A nanobody against a Pseudonocardia cupin domain

Our target is a cupin domain from Pseudonocardia: MSDDVRIDGFVRHRGGPDGSGLLLSSANVPEIQNCLGVATVPEGVVAERETVHVTGEVMYVAAGSGELRKRGESLPFRQGDAIFIPAGEWHSLANTGTGDLVSVFSFPHPARPVSESRPAG

Our starting nanobody, numbered sequentially along its chain, is: QVQLVESGGGLVQAGGSLRLSCAASESTFIDDIMGWFRQAPGPEREFVATITSDDIEIYYRNSVKGRFTISRDNAKNTVYLQMNNMKPEDTAVYYCAAAPDEFSFRAEEFQYWGQGTQVTVSS

Here is the predicted structure of the unmutated complex.
Amino acid sequence: MSDDVRIDGFVRHRGGPDGSGLLLSSANVPEIQNCLGVATVPEGVVAERETVHVTGEVMYVAAGSGELRKRGESLPFRQGDAIFIPAGEWHSLANTGTGDLVSVFSFPHPARPVSESRPAG
Amino acid sequence: QVQLVESGGGLVQAGGSLRLSCAASESTFIDDIMGWFRQAPGPEREFVATITSDDIEIYYRNSVKGRFTISRDNAKNTVYLQMNNMKPEDTAVYYCAAAPDEFSFRAEEFQYWGQGTQVTVSS
């Protein structure tokens, strides 16, 4: 169950028990220009496909470790890392650590931007 | 109120295949992330697979990747799990689940659940 507190245009969103998903977006802040979310990916969960977005993406790794994968390459990351993913770059994310991978992400877009997927190579 | 109804469970020999279906009672299905979880003897429902509402992103538990395929048919408000090359460790009650947030992966993040369907893999 989520709960938004609003004071003079400021919005504080407090999500459900786990606090995952889009926390701030055009869904609760109509004028927003950059959405913000949290994803918690359990140990051993992997993306089937590579994804690409029409905008860039920034991420901060709040807990755990993993890999950002693109065909033929991978970029390991861990807690405390910040990651930029350029618009138009095919990628996937894998939790390669123990325990949950918790990331904070943002797009320069009011909500999830237009995206495509393809089979991972 | 969304209701999810699983079907297709049963007994299968190791190496065999089984297809599960999950029908949603209301059209709000098209806006939800859908997933399959399973529970073997033990305390926790284990993530198996999720598929986003636009089917752009699909995630698997690593131990089922390559053997299981999740898919959805939004016209029929139905999600499927095709299970191939099944192993005894796949024996569990399989649950269909739905959540409105496309970034949901843990059982606690899913708001709607089916009653479960038993899948048993004999060696």
């Amino acid at each position: 169950m989520s709960d938004d507190v609003r004071i003079d245009g400021f919005v504080r969103h407090r999500g459900g028990p786990d606090g995952s998903g889009l926390l701030l977006s055009s869904a609760n802040v109509p004028e927003i220009q950059n959405c913000l979310g949290v994803a918690t990916v359990p140990e051993g969960v992997v993306a089937e496909r590579e994804t690409v977005h029409v905008t860039g993406e920034v991420m901060y790794v709040a807990a755990g470790s993993g890999e950002l994968r693109k065909r033929g390459e991978s970029l390991p990351f861990r807690q405390g890392d910040a990651i930029f993913i350029p618009a138009g770059e095919w990628h996937s994310l894998a939790n390669t650590g123990t325990g949950d991978l918790v990331s904070v992400f943002s797009f320069p877009h009011p909500a999830r931007p237009v995206s495509e997927s393809r089979p991972a190579g | 109120q969304v209701q999810l109804v699983e079907s297709g469970g049963g007994l299968v020999q190791a190496g065999g295949s089984l297809r599960l279906s999950c029908a949603a009672s209301e059209s709000t299905f098209i806006d939800d992330i859908m997933g399959w979880f399973r529970q073997a003897p033990g305390p926790e429902r284990e993530f198996v697979a999720t598929i986003t509402s636009d089917d752009i992103e699909i995630y698997y538990r690593n131990s089922v990747k390559g053997r299981f395929t999740i898919s959805r048919d939004n016209a029929k408000n139905t999600v499927y799990l095709q299970m191939n090359n099944m192993k005894p460790e796949d024996t569990a009650v399989y649950y269909c689940a739905a959540a409105p947030d496309e970034f949901s992966f843990r059982a606690e993040e899913f708001q709607y659940w089916g009653q479960g369907t038993q899948v048993t893999v004999s060696s």

Every structure and every effect on binding here is computed, and none is measured.

We begin with three binder substitutions, D55I, I58F and F105S, and the predicted loss is large. In the starting design, Asp55 hydrogen-bonds through its backbone to target Arg49, Ile58 pairs backbones with target Glu48, and binder Phe105 rests on target Val41 and Pro42. The variant cannot be placed reliably, and we cannot single out a culprit. The start remains the incumbent, our best design so far.

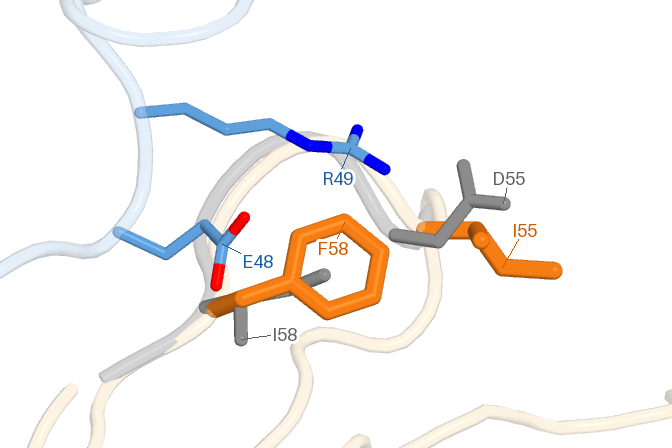
I58F and D55I overlaid on the earlier pose near target Glu48 and Arg49, with old side chains gray, new ones orange and target residues blue. Throughout, dashed lines are the polar contacts of just the one model drawn; the text goes by what most predictions agree on, which may be fewer bonds.

The next step combines E57K, F103P and E108L, and is expected to hurt badly. Glu57 has a salt bridge to target Arg112, which lysine cannot make, while Phe103 lies against target Gly21, Leu22 and Phe105. Replacing Glu108 might ease repulsion from target Asp18, but no dependable complex emerges.

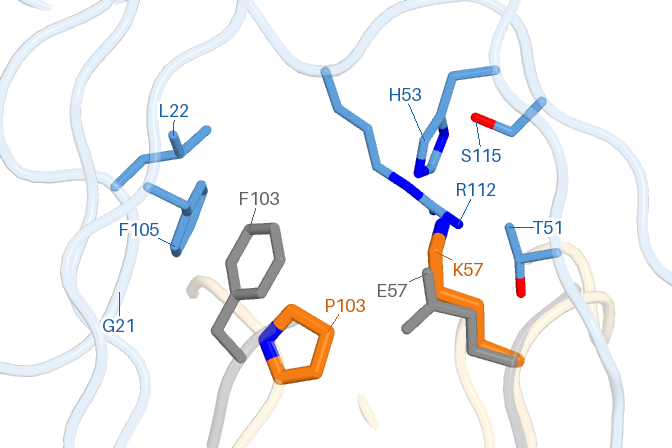
F103P and E57K overlaid on the earlier pose, with target Gly21, Leu22, Phe105 and Arg112.

With I56Y alone, the modelled interface deteriorates sharply. Ile56, in CDR2, contacts target Ser115 and Glu116, and its backbone bonds to target Ser117. Perhaps tyrosine's hydroxyl-tipped ring is hard to accommodate, but the variant's placement is too uncertain to say.

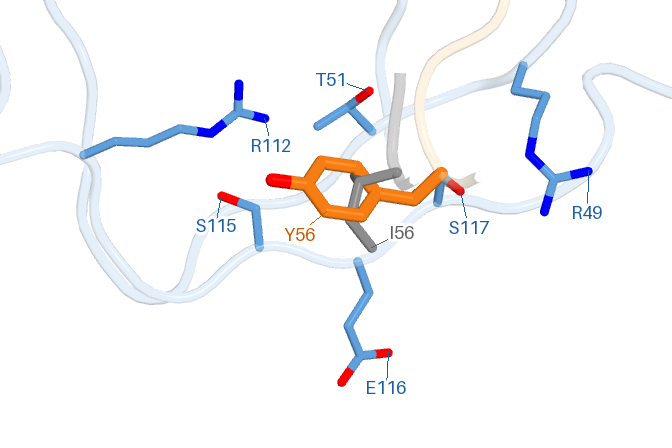
I56Y beside target Ser115, Glu116 and Ser117.

Now take D54Y, D55G and F105L together. The predicted effect is neutral, so the incumbent stays. Tyr54 gives up aspartate's salt bridge to target Arg112, and Gly55 only grazes target Arg49. In CDR3, however, Leu105 and Phe103 gain backbone hydrogen bonds with target Thr40. Gains in one loop may be cancelling losses in the other.

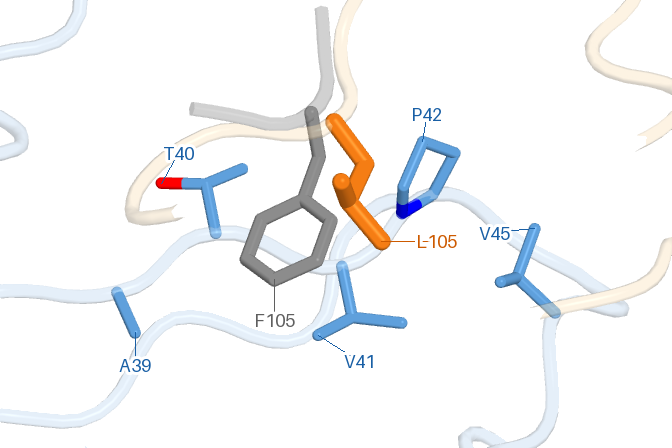
F105L beside target Thr40, Val41 and Pro42.

D101G, in CDR3, gives a predicted loss. Asp101 touches target Gly21 and hydrogen-bonds to the backbone of target Leu22. Glycine has no side chain for that job and may loosen the loop, which could explain why the variant finds no clear position.

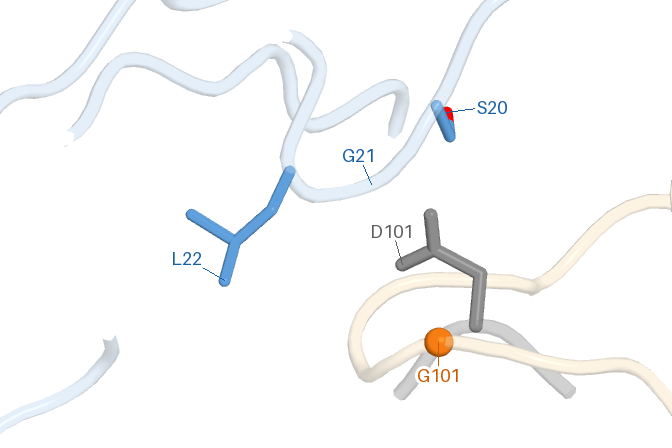
D101G near target Ser20, Gly21 and Leu22.

For I56D, D101K and F105L, the predicted effect is strongly negative. Aspartate puts a charge where isoleucine meets target Ser115 and Glu116, and lysine cannot accept a hydrogen bond from target Leu22 as Asp101 can. Either could matter, but we have no trustworthy arrangement to inspect.

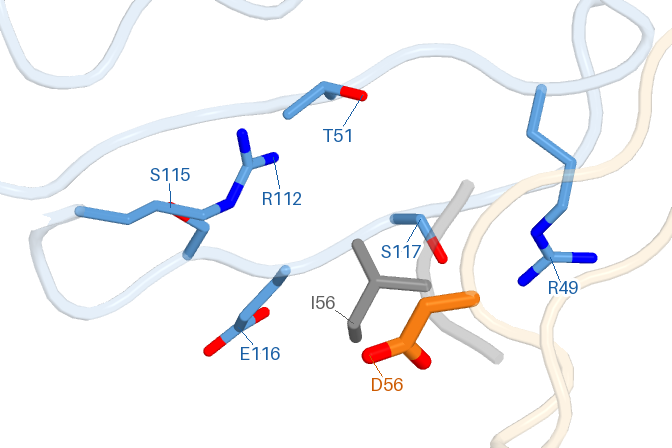
I56D near target Arg112, Ser115, Glu116 and Ser117.

Next is F105L by itself, and the modelled interface improves. Leucine keeps the contacts with target Val41 and Pro42 and adds a backbone bond with target Thr40. Binder Phe103 also pairs with Thr40 and reaches target Ser20, while Ser104 bonds to target Asp18. A smaller hydrophobic side chain plausibly lets CDR3 settle along the target strand. Some contacts go, including Glu57's salt bridge to target Arg112, yet this becomes the incumbent.

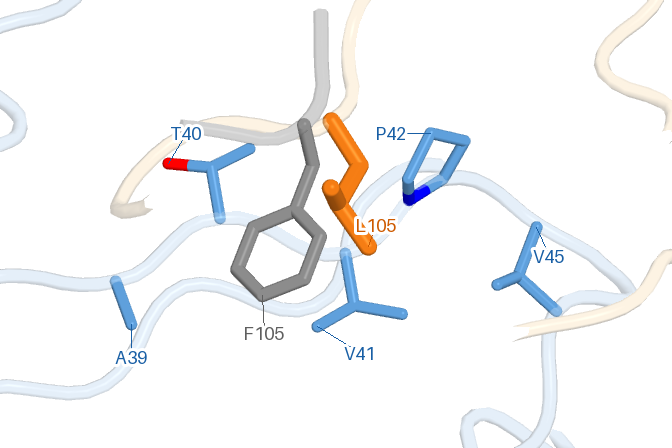
F105L with target Ala39, Thr40, Val41, Pro42 and Val45.

On that background, F103Q is expected to hurt. The phenylalanine ring sits among target Ser20, Gly21, Leu22, Phe105 and Arg112, whereas glutamine reaches only Ser20 and Gly21. Binder positions 103 and 105 both lose their backbone bonds to target Thr40, suggesting that a flexible polar side chain seats the loop poorly.

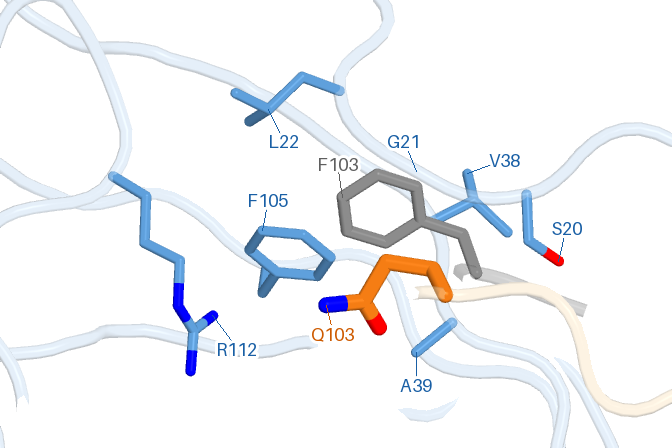
F103Q among target Ser20, Gly21, Leu22, Phe105 and Arg112.

L105R brings a large predicted loss. Arginine still touches target Pro42, but lacks leucine's contact with Val41 and its backbone bond to Thr40. Binder Phe103 loses its Thr40 bond too. A long, charged side chain seems ill suited to this nonpolar patch.

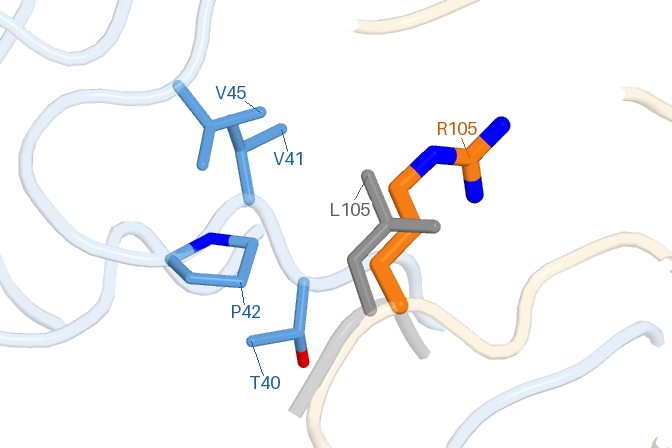
L105R beside target Thr40, Val41, Pro42 and Val45.

Back in CDR2, Y59L makes the modelled interface deteriorate. Tyr59 spans target Val45, Val46 and Ala47. Leucine misses Val46, and binder Leu105 slips off target Val41. The broad ring may simply cover this hydrophobic stretch better.

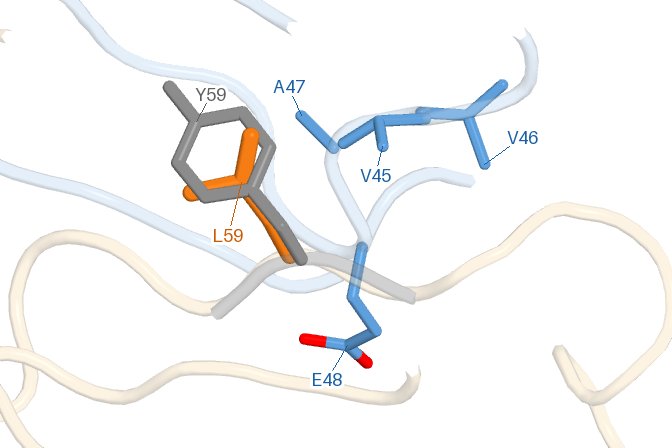
Y59L along target Val45, Val46, Ala47 and Glu48.

With R106K, predicted binding is essentially unchanged. The incumbent's Arg106 forms salt bridges with target Asp18 and Asp100. Lysine keeps only the bridge to Asp100, but stays against target Thr40 and picks up Pro42. Either positive side chain appears to serve, and arginine is retained.

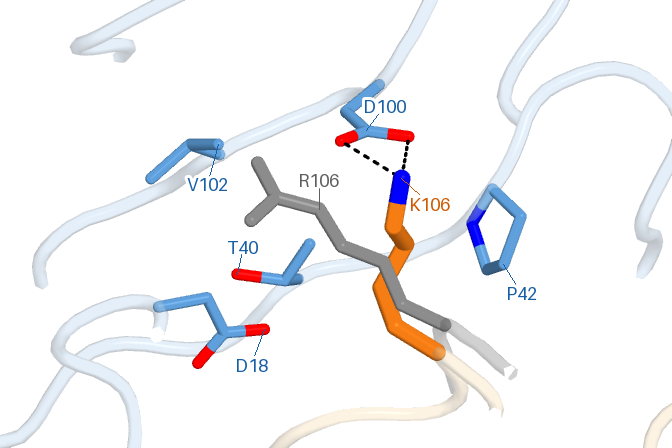
R106K near target Asp18, Thr40, Pro42 and Asp100.

The predicted effect of F103G is negative. Glycine preserves the backbone bond to target Thr40 but loses all the ring's packing, including that against target Leu22 and Phe105. We can infer that the side chain contributes something beyond backbone pairing.

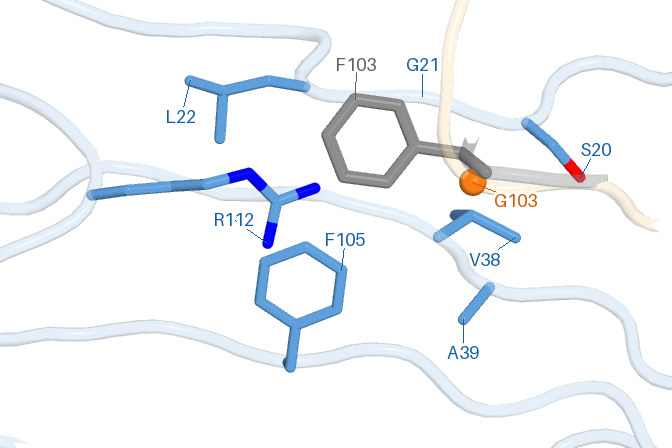
F103G among target Gly21, Leu22, Phe105 and Arg112.

One residue earlier, E102S is expected to help. Glu102 makes a salt bridge with target Arg112, whereas serine has no lasting target contact. Binder Tyr59 also loses touch with target Val46, so that contact alone probably does not account for the Y59L result. The contacts do not explain this gain, but Ser102 joins Leu105 in the incumbent.

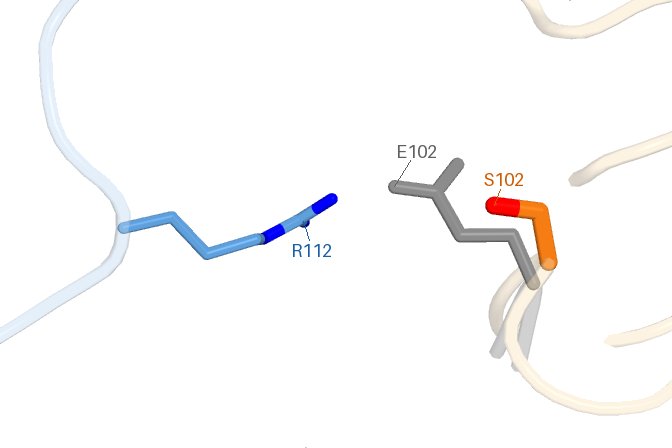
E102S beside target Arg112.

We turn to D55P, I58G and Y59W, and the modelled interface deteriorates severely. Asp55 only brushes the target in the incumbent, but Ile58 lies against target Glu48 and Arg49, and Tyr59 against target Val45 and Ala47. Proline restricts the backbone, glycine removes packing and tryptophan adds bulk. Any of these might explain why no convincing placement is found.

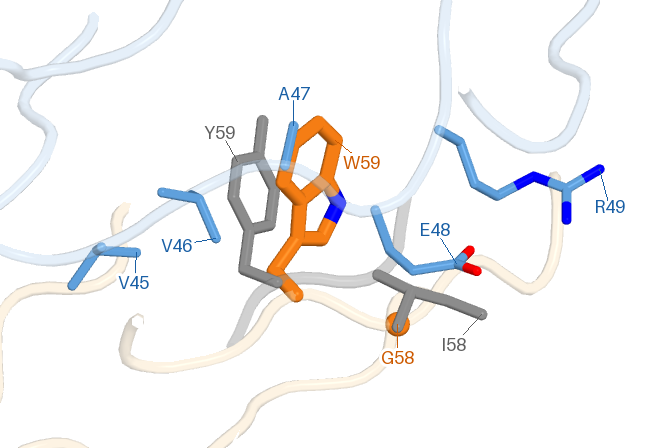
Y59W and I58G overlaid on the earlier pose, along target Val45 through Arg49.

Combining F29I, I56F and F103Y yields a predicted gain, and all three are carried forward. Position 29, in CDR1, makes no stable target contact before or after. Phe56 keeps the backbone bond to target Ser117 and adds packing along Ser115, Glu116 and Ser117. Tyr103 reproduces phenylalanine's contacts. Position 56 is a tempting explanation, but this step does not isolate it. It does suggest that the trouble with I56Y lies in the hydroxyl or the earlier background, since a ring can fit.

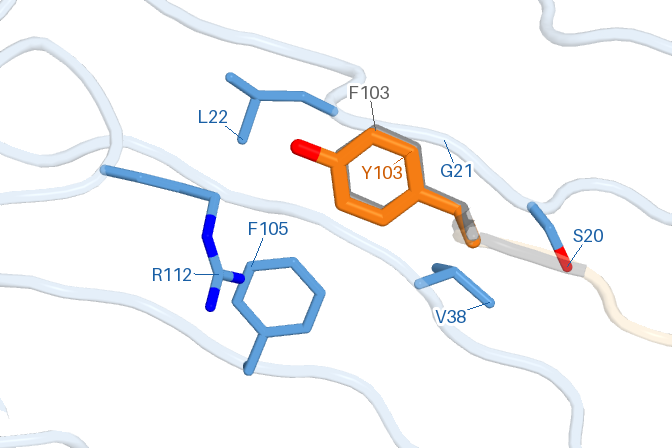
F103Y among target Ser20, Gly21, Leu22, Phe105 and Arg112.

Then come I58D, R106N and E109H, which together are expected to hurt. Asp58 keeps the backbone pairing with target Glu48 but loses contact with Arg49. Asn106 trades salt bridges to target Asp18 and Asp100 for a hydrogen bond to Asp100. His109 removes a negative charge near Asp18, but also most of glutamate's contact with target Pro17 and Asp18. Lost packing and lost charge pairing may both contribute.

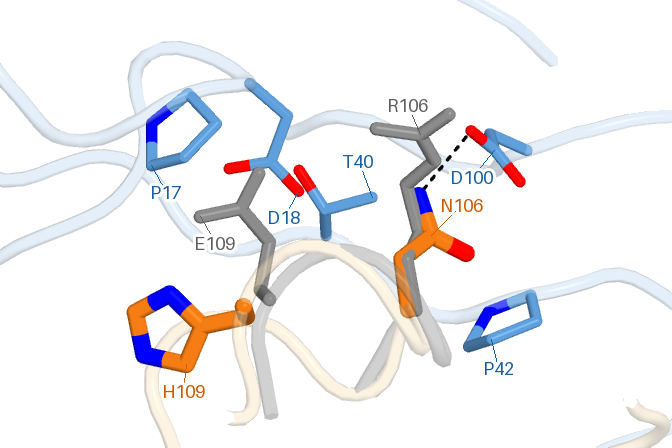
R106N and E109H near target Pro17, Asp18, Thr40 and Asp100.

The best design overall carries F29I, I56F, E102S, F103Y and F105L. It has a confidently modelled interface and a large predicted gain over the start: QVQLVESGGGLVQAGGSLRLSCAASESTIIDDIMGWFRQAPGPEREFVATITSDDFEIYYRNSVKGRFTISRDNAKNTVYLQMNNMKPEDTAVYYCAAAPDSYSLRAEEFQYWGQGTQVTVSS

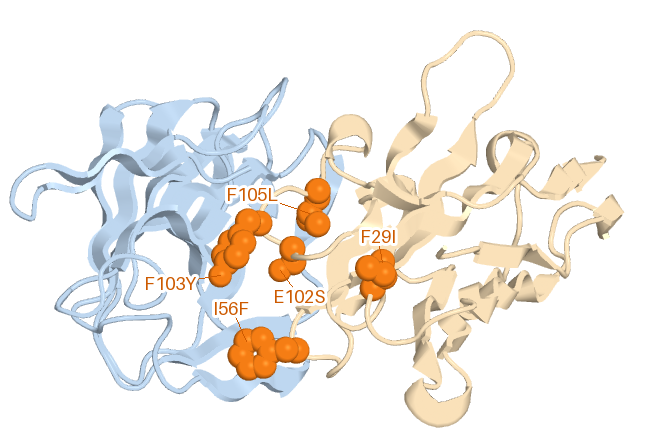
The whole final complex, with the target pale blue, the binder pale orange and side chains that differ from the start as orange spheres.

So what does this target want? The predictions favor backbone pairing in two places: binder Ile58, Tyr60 and Asn62 with target Glu48, Val46 and Gly44, and binder positions 103 and 105 with target Thr40. In CDR3, they favor aspartate at 101, an aromatic ring at 103, leucine at 105 and a positive charge at 106, facing the target's aspartates. In CDR2, they favor tyrosine at 59 and, on less direct evidence, nonpolar side chains such as phenylalanine at 56 and isoleucine at 58.

They disfavor glycine at binder position 101, glutamine or glycine at 103, arginine at 105, leucine at 59 and, at least in the starting design, tyrosine at 56. A salt bridge to target Arg112 appears dispensable, since the best predicted interface does without one.